# Fitting a minibinder to a GH114 domain protein

A phenylalanine on a strand near the target's N-terminus offers its ring to the binder, while its backbone pairs with a binder strand. The target is a glycoside-hydrolase family GH114 TIM-barrel domain-containing protein from Alphaproteobacteria, and the binder has 76 residues. All structures and binding outcomes here are computed predictions, not laboratory measurements.

Target sequence: MTTLETRRFVVISTAHVSETTAKRLDNTPPKDWPCLGGPYGEYGWFLYAHDENAGVWPDTIPDELFNVMTWSRRQGFDYILFDCDADQVADLPTFDW

Starting binder: MRRIGAHKDERNGRIYILIPDSSDDGFLVNVDVDVDEFSEEEIEEAIRIAVEAFREEAGEPLTEEEVEEIRRLLRQ

Predicted starting complex, target first:
Amino acid sequence: MTTLETRRFVVISTAHVSETTAKRLDNTPPKDWPCLGGPYGEYGWFLYAHDENAGVWPDTIPDELFNVMTWSRRQGFDYILFDCDADQVADLPTFDW
Amino acid sequence: MRRIGAHKDERNGRIYILIPDSSDDGFLVNVDVDVDEFSEEEIEEAIRIAVEAFREEAGEPLTEEEVEEIRRLLRQ
Repeated sequence: MTTLETRRFVVISTAHVSETTAKRLDNTPPKDWPCLGGPYGEYGWFLYAHDENAGVWPDTIPDELFNVMTWSRRQGFDYILFDCDADQVADLPTFDW
Repeated sequence: MRRIGAHKDERNGRIYILIPDSSDDGFLVNVDVDVDEFSEEEIEEAIRIAVEAFREEAGEPLTEEEVEEIRRLLRQ
């Protein structure tokens, strides 16, 4: 039996992710990520907005990602789509890389 | 065509289909299957579900090009 969920995602720039975290996501299979998600073509990633930083996978979620997840949930979104071509949001820090 | 995303998570038995509907947001369709690997039948079922869910949410159908892109992404 197939179960369907429809969720909404917010789109923001990959600039809201630190260089260390971005390289980790790019160089690690999604099954080994510290959070649920996957790649989004060559443009970025999509991540579930976790509401607890309780070590969902082998590690805890990096603080800057968890902050984005918390922000996303306050905006009413269950997922975040990070796209290198997307606009930055004023409410979140950005990183140079 | 929209910059559609799709991802098979075979470990968790889940298909994700991401359909941006503006520059700032979009719809994610999440289809859980009760198997460890995805057959062509399950991929086509997930696509059918995503097409129907999008039509209901957005009031517009996905184009044939968009549906083929989802299929391509899920079969790679």

Each candidate edits the running best, initially the starting binder, and is compared with it.

## Candidate 1

Problem: Binder Leu18, on strand 2, rests against target Phe9 and Phe46. Its Asp21 and Asp25 form salt bridges with target Arg8, and Asp25 also touches Phe77. What do L18V, D21E and D25E do?

Solution: The modelled interface is about as good as before, so the edits are dropped. Both glutamates keep their salt bridges, and Val18 meets both rings plus target Leu81. Preserving charge and hydrophobic character probably explains the tie.

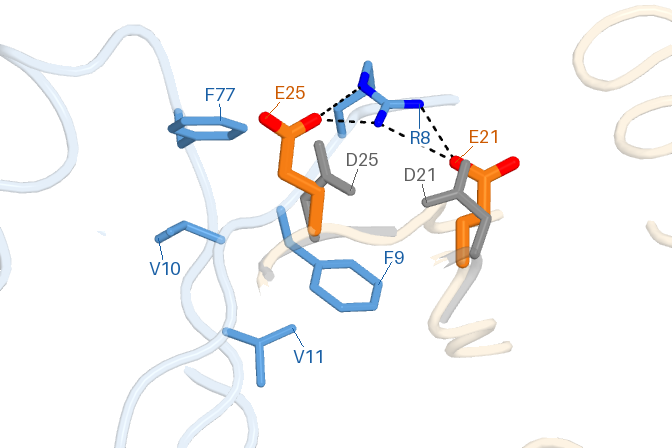
D25E and D21E near target Arg8 and Phe77, with old side chains gray, new ones orange and target residues blue. The close-ups each come from a single predicted structure, whose polar contacts are dashed; the text goes by what most predictions agree on, which may be fewer bonds.

## Candidate 2

Problem: On binder strand 3, Leu28 pairs its backbone with target Arg7 and lies against Phe9 and Tyr79. How does L28E fare?

Solution: It underperforms badly in silico and is discarded. Glu28 has the same partners, but a carboxylate against aromatic rings likely gives up water without compensation.

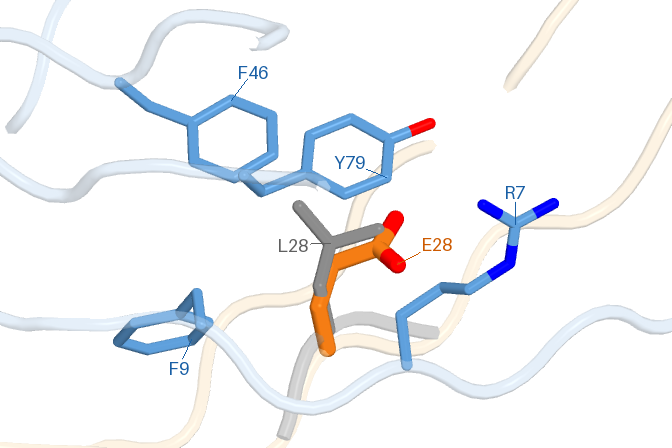
L28E among target Arg7, Phe9, Phe46 and Tyr79.

## Candidate 3

Problem: Binder Pro20 sits against target Phe9, and binder Asp32 makes a backbone hydrogen bond with target Thr3. What follows from P20L and D32L?

Solution: The pair is computed to be highly unfavorable and is rejected. The prediction finds no reliable placement for the binder, so the contacts offer no explanation and neither edit can be singled out.

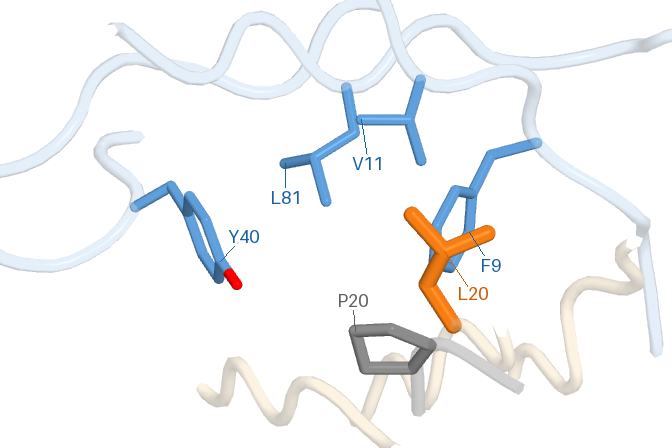
P20L, laid onto the earlier design's pose, near target Phe9, Val11, Tyr40 and Leu81.

## Candidate 4

Problem: Binder Asp32 pairs strand 3 with target Thr3. What happens when D32E lengthens its side chain?

Solution: The modelled interface deteriorates sharply, and Asp32 stays. Glu32 only grazes Thr3, losing the backbone bond, and binder Tyr16 leaves target Tyr79. The strand pairing may loosen in this prediction, though it is unclear why.

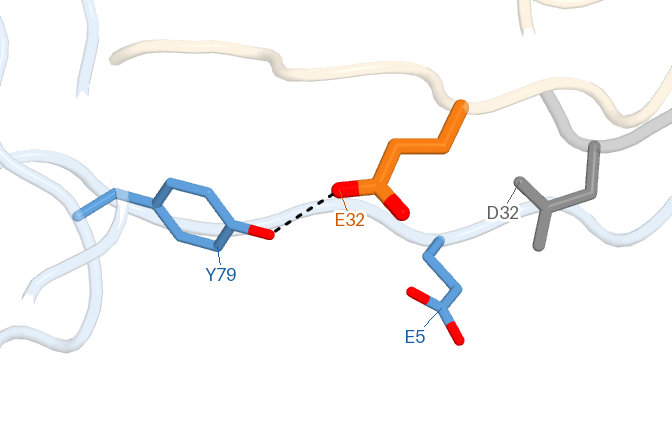
D32E near target Glu5 and Tyr79, with the old binder laid onto the new pose.

## Candidate 5

Problem: Ile4, in a binder loop, just brushes target Tyr40. Does I4V matter?

Solution: The candidate outperforms the running best in silico and replaces it. Val4 is equally peripheral, while binder Arg11 gains a hydrogen bond to the backbone of target Cys35. Any benefit seems indirect.

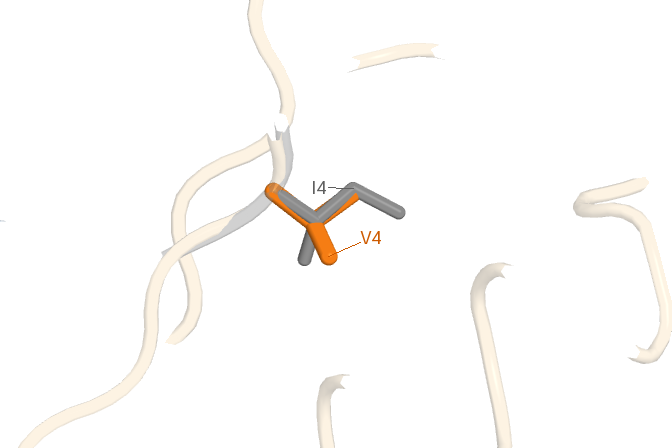
I4V, with no target residue close enough to draw.

## Candidate 6

Problem: Binder Asp25 meets target Arg8 and Phe77, while binder Asp32 pairs with and leans on target Thr3. What comes of D25N with D32E?

Solution: The modelled interaction is essentially unchanged, and neither edit is kept. Asn25 hydrogen-bonds to Arg8 and still touches Phe77, suggesting that the charge is dispensable. Glu32 holds its backbone bond this time, so glutamate does not inevitably break the pairing.

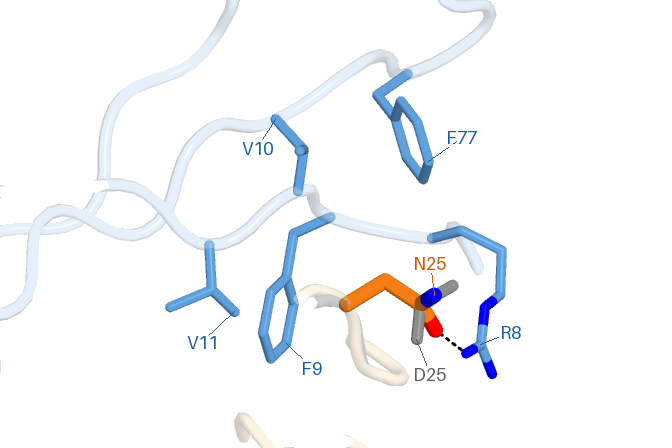
D25N near target Arg8, Phe9 and Phe77.

## Candidate 7

Problem: Along binder strand 3, Asp25 bridges to target Arg8, Phe27 touches target Thr6, and Asn30 bonds to target Glu5 through backbone and side chain. How do D25G, F27L and N30I fare?

Solution: The modelled interface improves, and all three join the running best. Gly25 and Leu27 make only glancing contact. Ile30 keeps the backbone bond and reaches target Tyr79, while binder Leu28 now also packs against target Arg7. Isoleucine suits both a strand and an aromatic neighbor, which may help, but no edit is isolated.

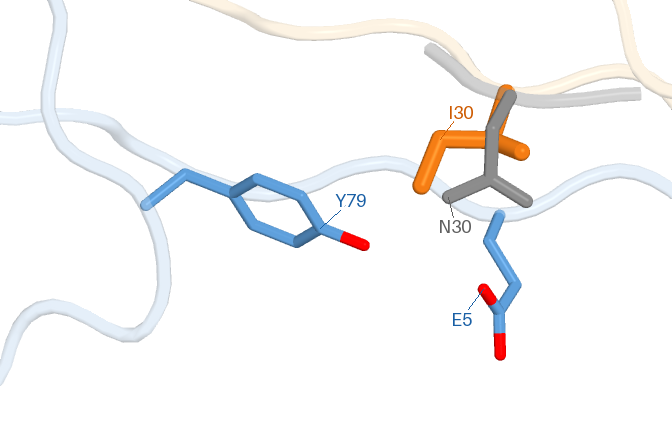
N30I beside target Glu5 and Tyr79.

## Candidate 8

Problem: Binder Gly25 lightly skims target Arg8 through Val11. What does G25P do?

Solution: The modelled interaction gets much weaker, so glycine remains. Pro25 has no lasting contact. Binder Glu57 gains a salt bridge to target Arg8, but binder Asp21 and Gly26 lose their bonds to it, and binder Asp24 unpairs from target Val11. Proline's constrained backbone probably distorts the start of strand 3.

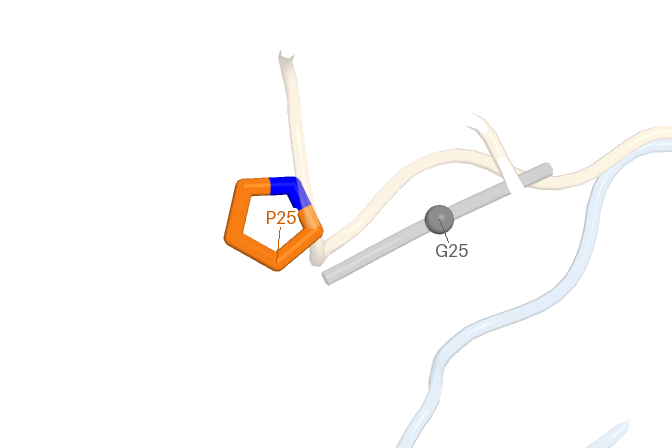
G25P, with the old binder laid onto the new pose and no target residue close enough to draw.

## Candidate 9

Problem: Asn12, in a binder loop, has no persistent partner on the target. What is the effect of N12F?

Solution: The edit is computed to be roughly neutral and is set aside. The ring only brushes target Leu36, presumably burying too little surface to matter.

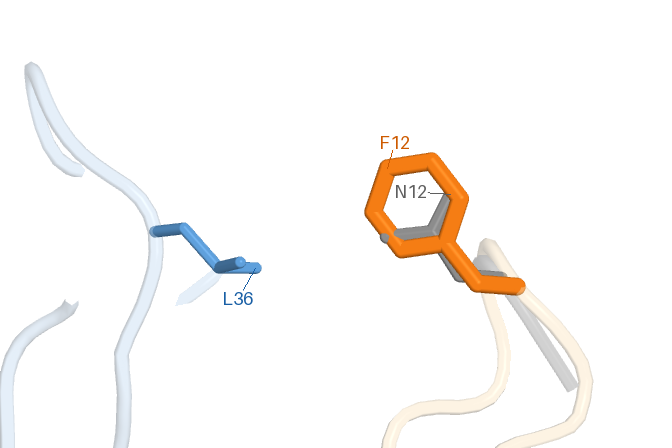
N12F near target Leu36.

## Candidate 10

Problem: Binder Ile19 grazes target Phe9, and binder Gly26 bonds through its backbone to target Arg8 and Phe9. Binder Leu28 contacts target Arg7, Phe9 and Tyr79. What about I19L, G26A and L28R?

Solution: The candidate underperforms by a wide margin in silico and is dropped. The binder shifts, leaving Leu19 and Ala26 without stable contacts. Its Arg28 now pairs with target Phe9 and its Ile30 with target Arg7, so the strands slip by two residues. A charge at 28 or a methyl at 26 could be responsible.

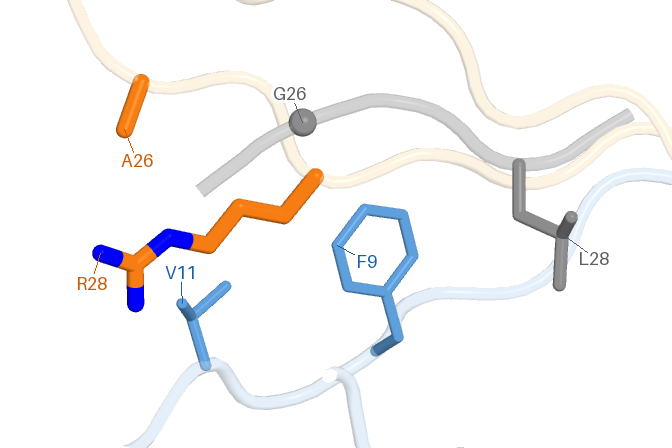
L28R and G26A near target Phe9 and Val11, with the old binder laid onto the new pose.

## Candidate 11

Problem: Binder Leu18, Pro20 and Leu28 all touch target Phe9, with Leu18 also on Phe46 and Leu28 on Arg7 and Tyr79. Where do L18I, P20K and L28V lead?

Solution: They come out level in silico, and the running best stands. Ile18 adds target Tyr40 and Val28 adds target Phe46. Lys20 trades Phe9 for target Val11, Leu81 and a salt bridge with Asp83. Losses elsewhere, including backbone bonds from binder Arg3 and Asp32, may offset these gains.

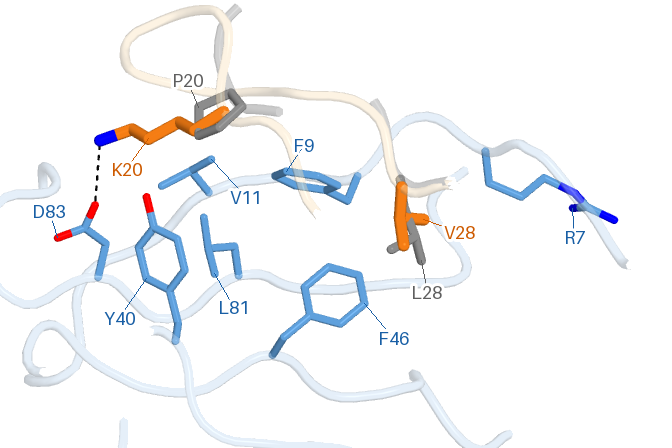
L28V and P20K with target Arg7, Phe9, Val11, Phe46 and Asp83.

## Candidate 12

Problem: Binder Gly25 and, on helix 1, Glu57 both lie within faint reach of target Arg8. What results from G25P with E57R?

Solution: The modelled interface deteriorates severely, and both edits are rejected. Pro25 touches target Phe77, and Arg57 finds no regular partner. Binder Asp21 and Asp24 again lose their bonds to target Arg8 and Val11. Since G25P alone does similar harm, proline is the likely cause.

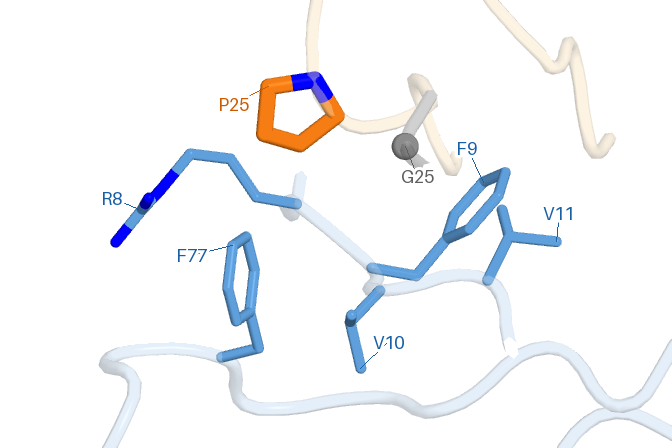
G25P near target Arg8, Val11 and Phe77.

## Candidate 13

Problem: Asp21, on binder strand 2, forms a salt bridge with target Arg8. How does D21E fare alone?

Solution: Predicted binding holds steady, and Asp21 is retained. Glu21 keeps the bridge and binder Glu57 adds another, while binder Gly26 loses its bond to Arg8. The flexible arginine apparently accommodates either acid.

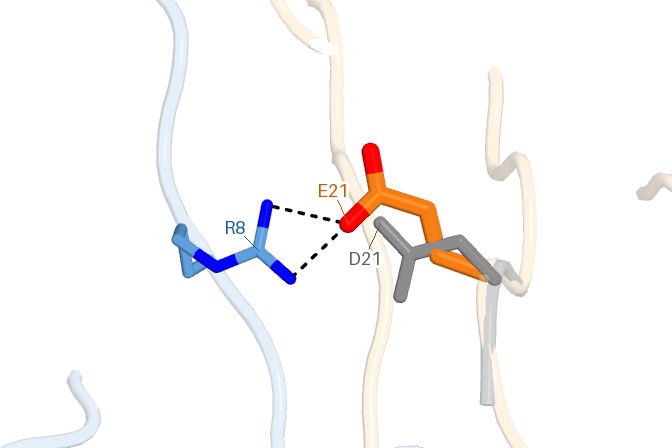
D21E beside target Arg8.

## Candidate 14

Problem: Binder Tyr16, on strand 2, lies against target Phe46, and binder Asp24 pairs its backbone with target Val11. What do Y16T and D24E bring?

Solution: The modelled interaction gets weaker, so neither is adopted. Both contacts survive, though binder Asp32 stops packing against target Thr3. Threonine may cover Phe46 less well than a ring, but the two edits cannot be separated.

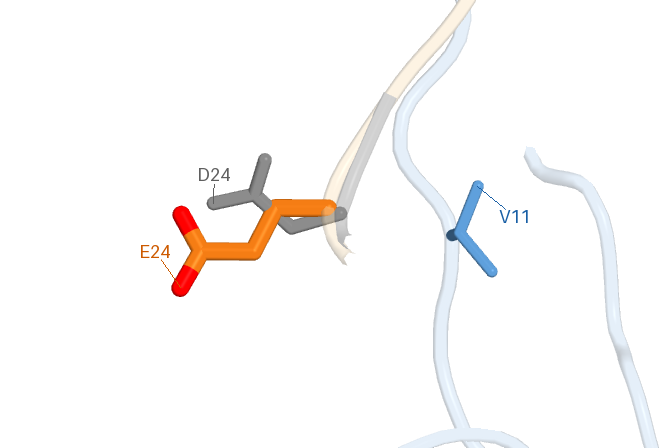
D24E beside target Val11.

## Candidate 15

Problem: On binder helix 1, Ile49 touches target Leu4, while Ala58 has no consistent target contact. What is the result of I49L and A58V?

Solution: The pair is computed to be favorable and enters the running best. Leu49 stays against Leu4, and Val58 skims target Arg8. Binder Asp32 and Glu57 gain hydrogen bonds to target Thr3 and Thr6, respectively, although binder Ile30 and Asp32 lose some packing. The helix may settle better against the target strand, through either edit or both.

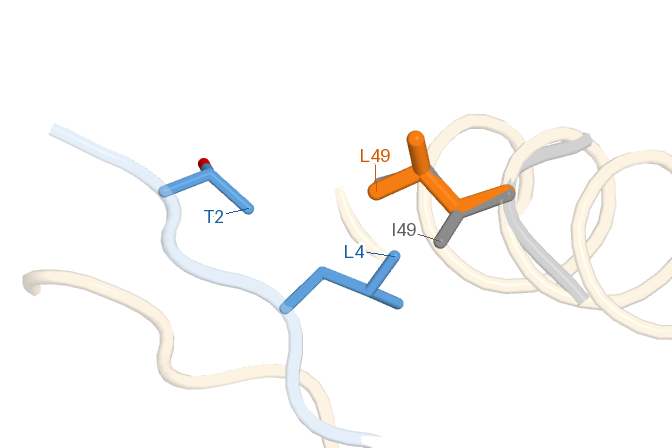
I49L near target Thr2 and Leu4.

## Candidate 16

Problem: Asp34, in a binder loop, touches target Met1 and hydrogen-bonds to its backbone. What does D34A change?

Solution: The computed outcome hardly moves, and Asp34 stays. Ala34 loses both contacts, suggesting that a bond to a probably mobile chain end is worth little.

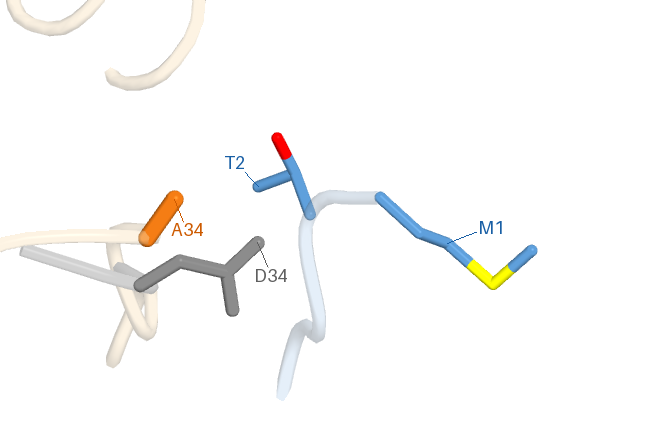
D34A near target Met1 and Thr2.

## Candidate 17

Problem: Binder Tyr16 now contacts both Phe46 and Tyr79 of the target. How does Y16L compare?

Solution: It underperforms in silico and is not kept. Leu16 touches Phe46 but misses Tyr79. Together with the candidate carrying threonine here, this suggests that the position benefits from a broad aromatic side chain.

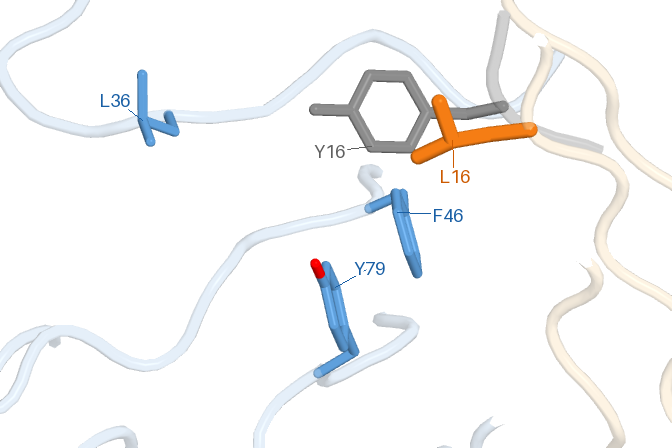
Y16L among target Leu36, Phe46 and Tyr79.

## The resulting design

The overall best is candidate 15, carrying I4V, D25G, F27L, N30I, I49L and A58V. It far outperforms the starting binder in silico, and its interface is predicted with confidence.

Final binder: MRRVGAHKDERNGRIYILIPDSSDGGLLVIVDVDVDEFSEEEIEEAIRLAVEAFREEVGEPLTEEEVEEIRRLLRQ

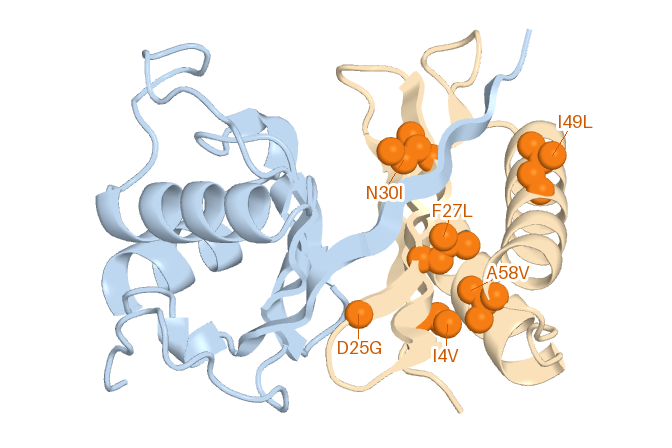
The final complex, with the target pale blue, the binder pale orange and side chains that differ from the start as orange spheres.

## What this target wants

The predictions favor an unbroken backbone pairing, with binder positions 24, 26, 28, 30 and 32 facing target Val11, Phe9, Arg7, Glu5 and Thr3, respectively. Alongside it, target Phe9, Phe46 and Tyr79 are best met by an aromatic residue at binder position 16 and aliphatic ones at 18, 28 and probably 30. Binder Leu49 covers target Leu4, and either acid at binder position 21 serves target Arg8.

Binder Arg3 forms salt bridges with target Asp83 and Asp85, His7 lies against target Pro39 and Phe46, and Arg11 bonds to the backbone of target Pro30 and Lys31. None of these three is edited, so their importance is untested.

The predictions disfavor proline at binder position 25, charge at 28 and smaller side chains at 16. Gly26 and Asp32 are safest left alone, though that evidence is less clean. Side-chain contacts at binder positions 12 and 34 appear to add little.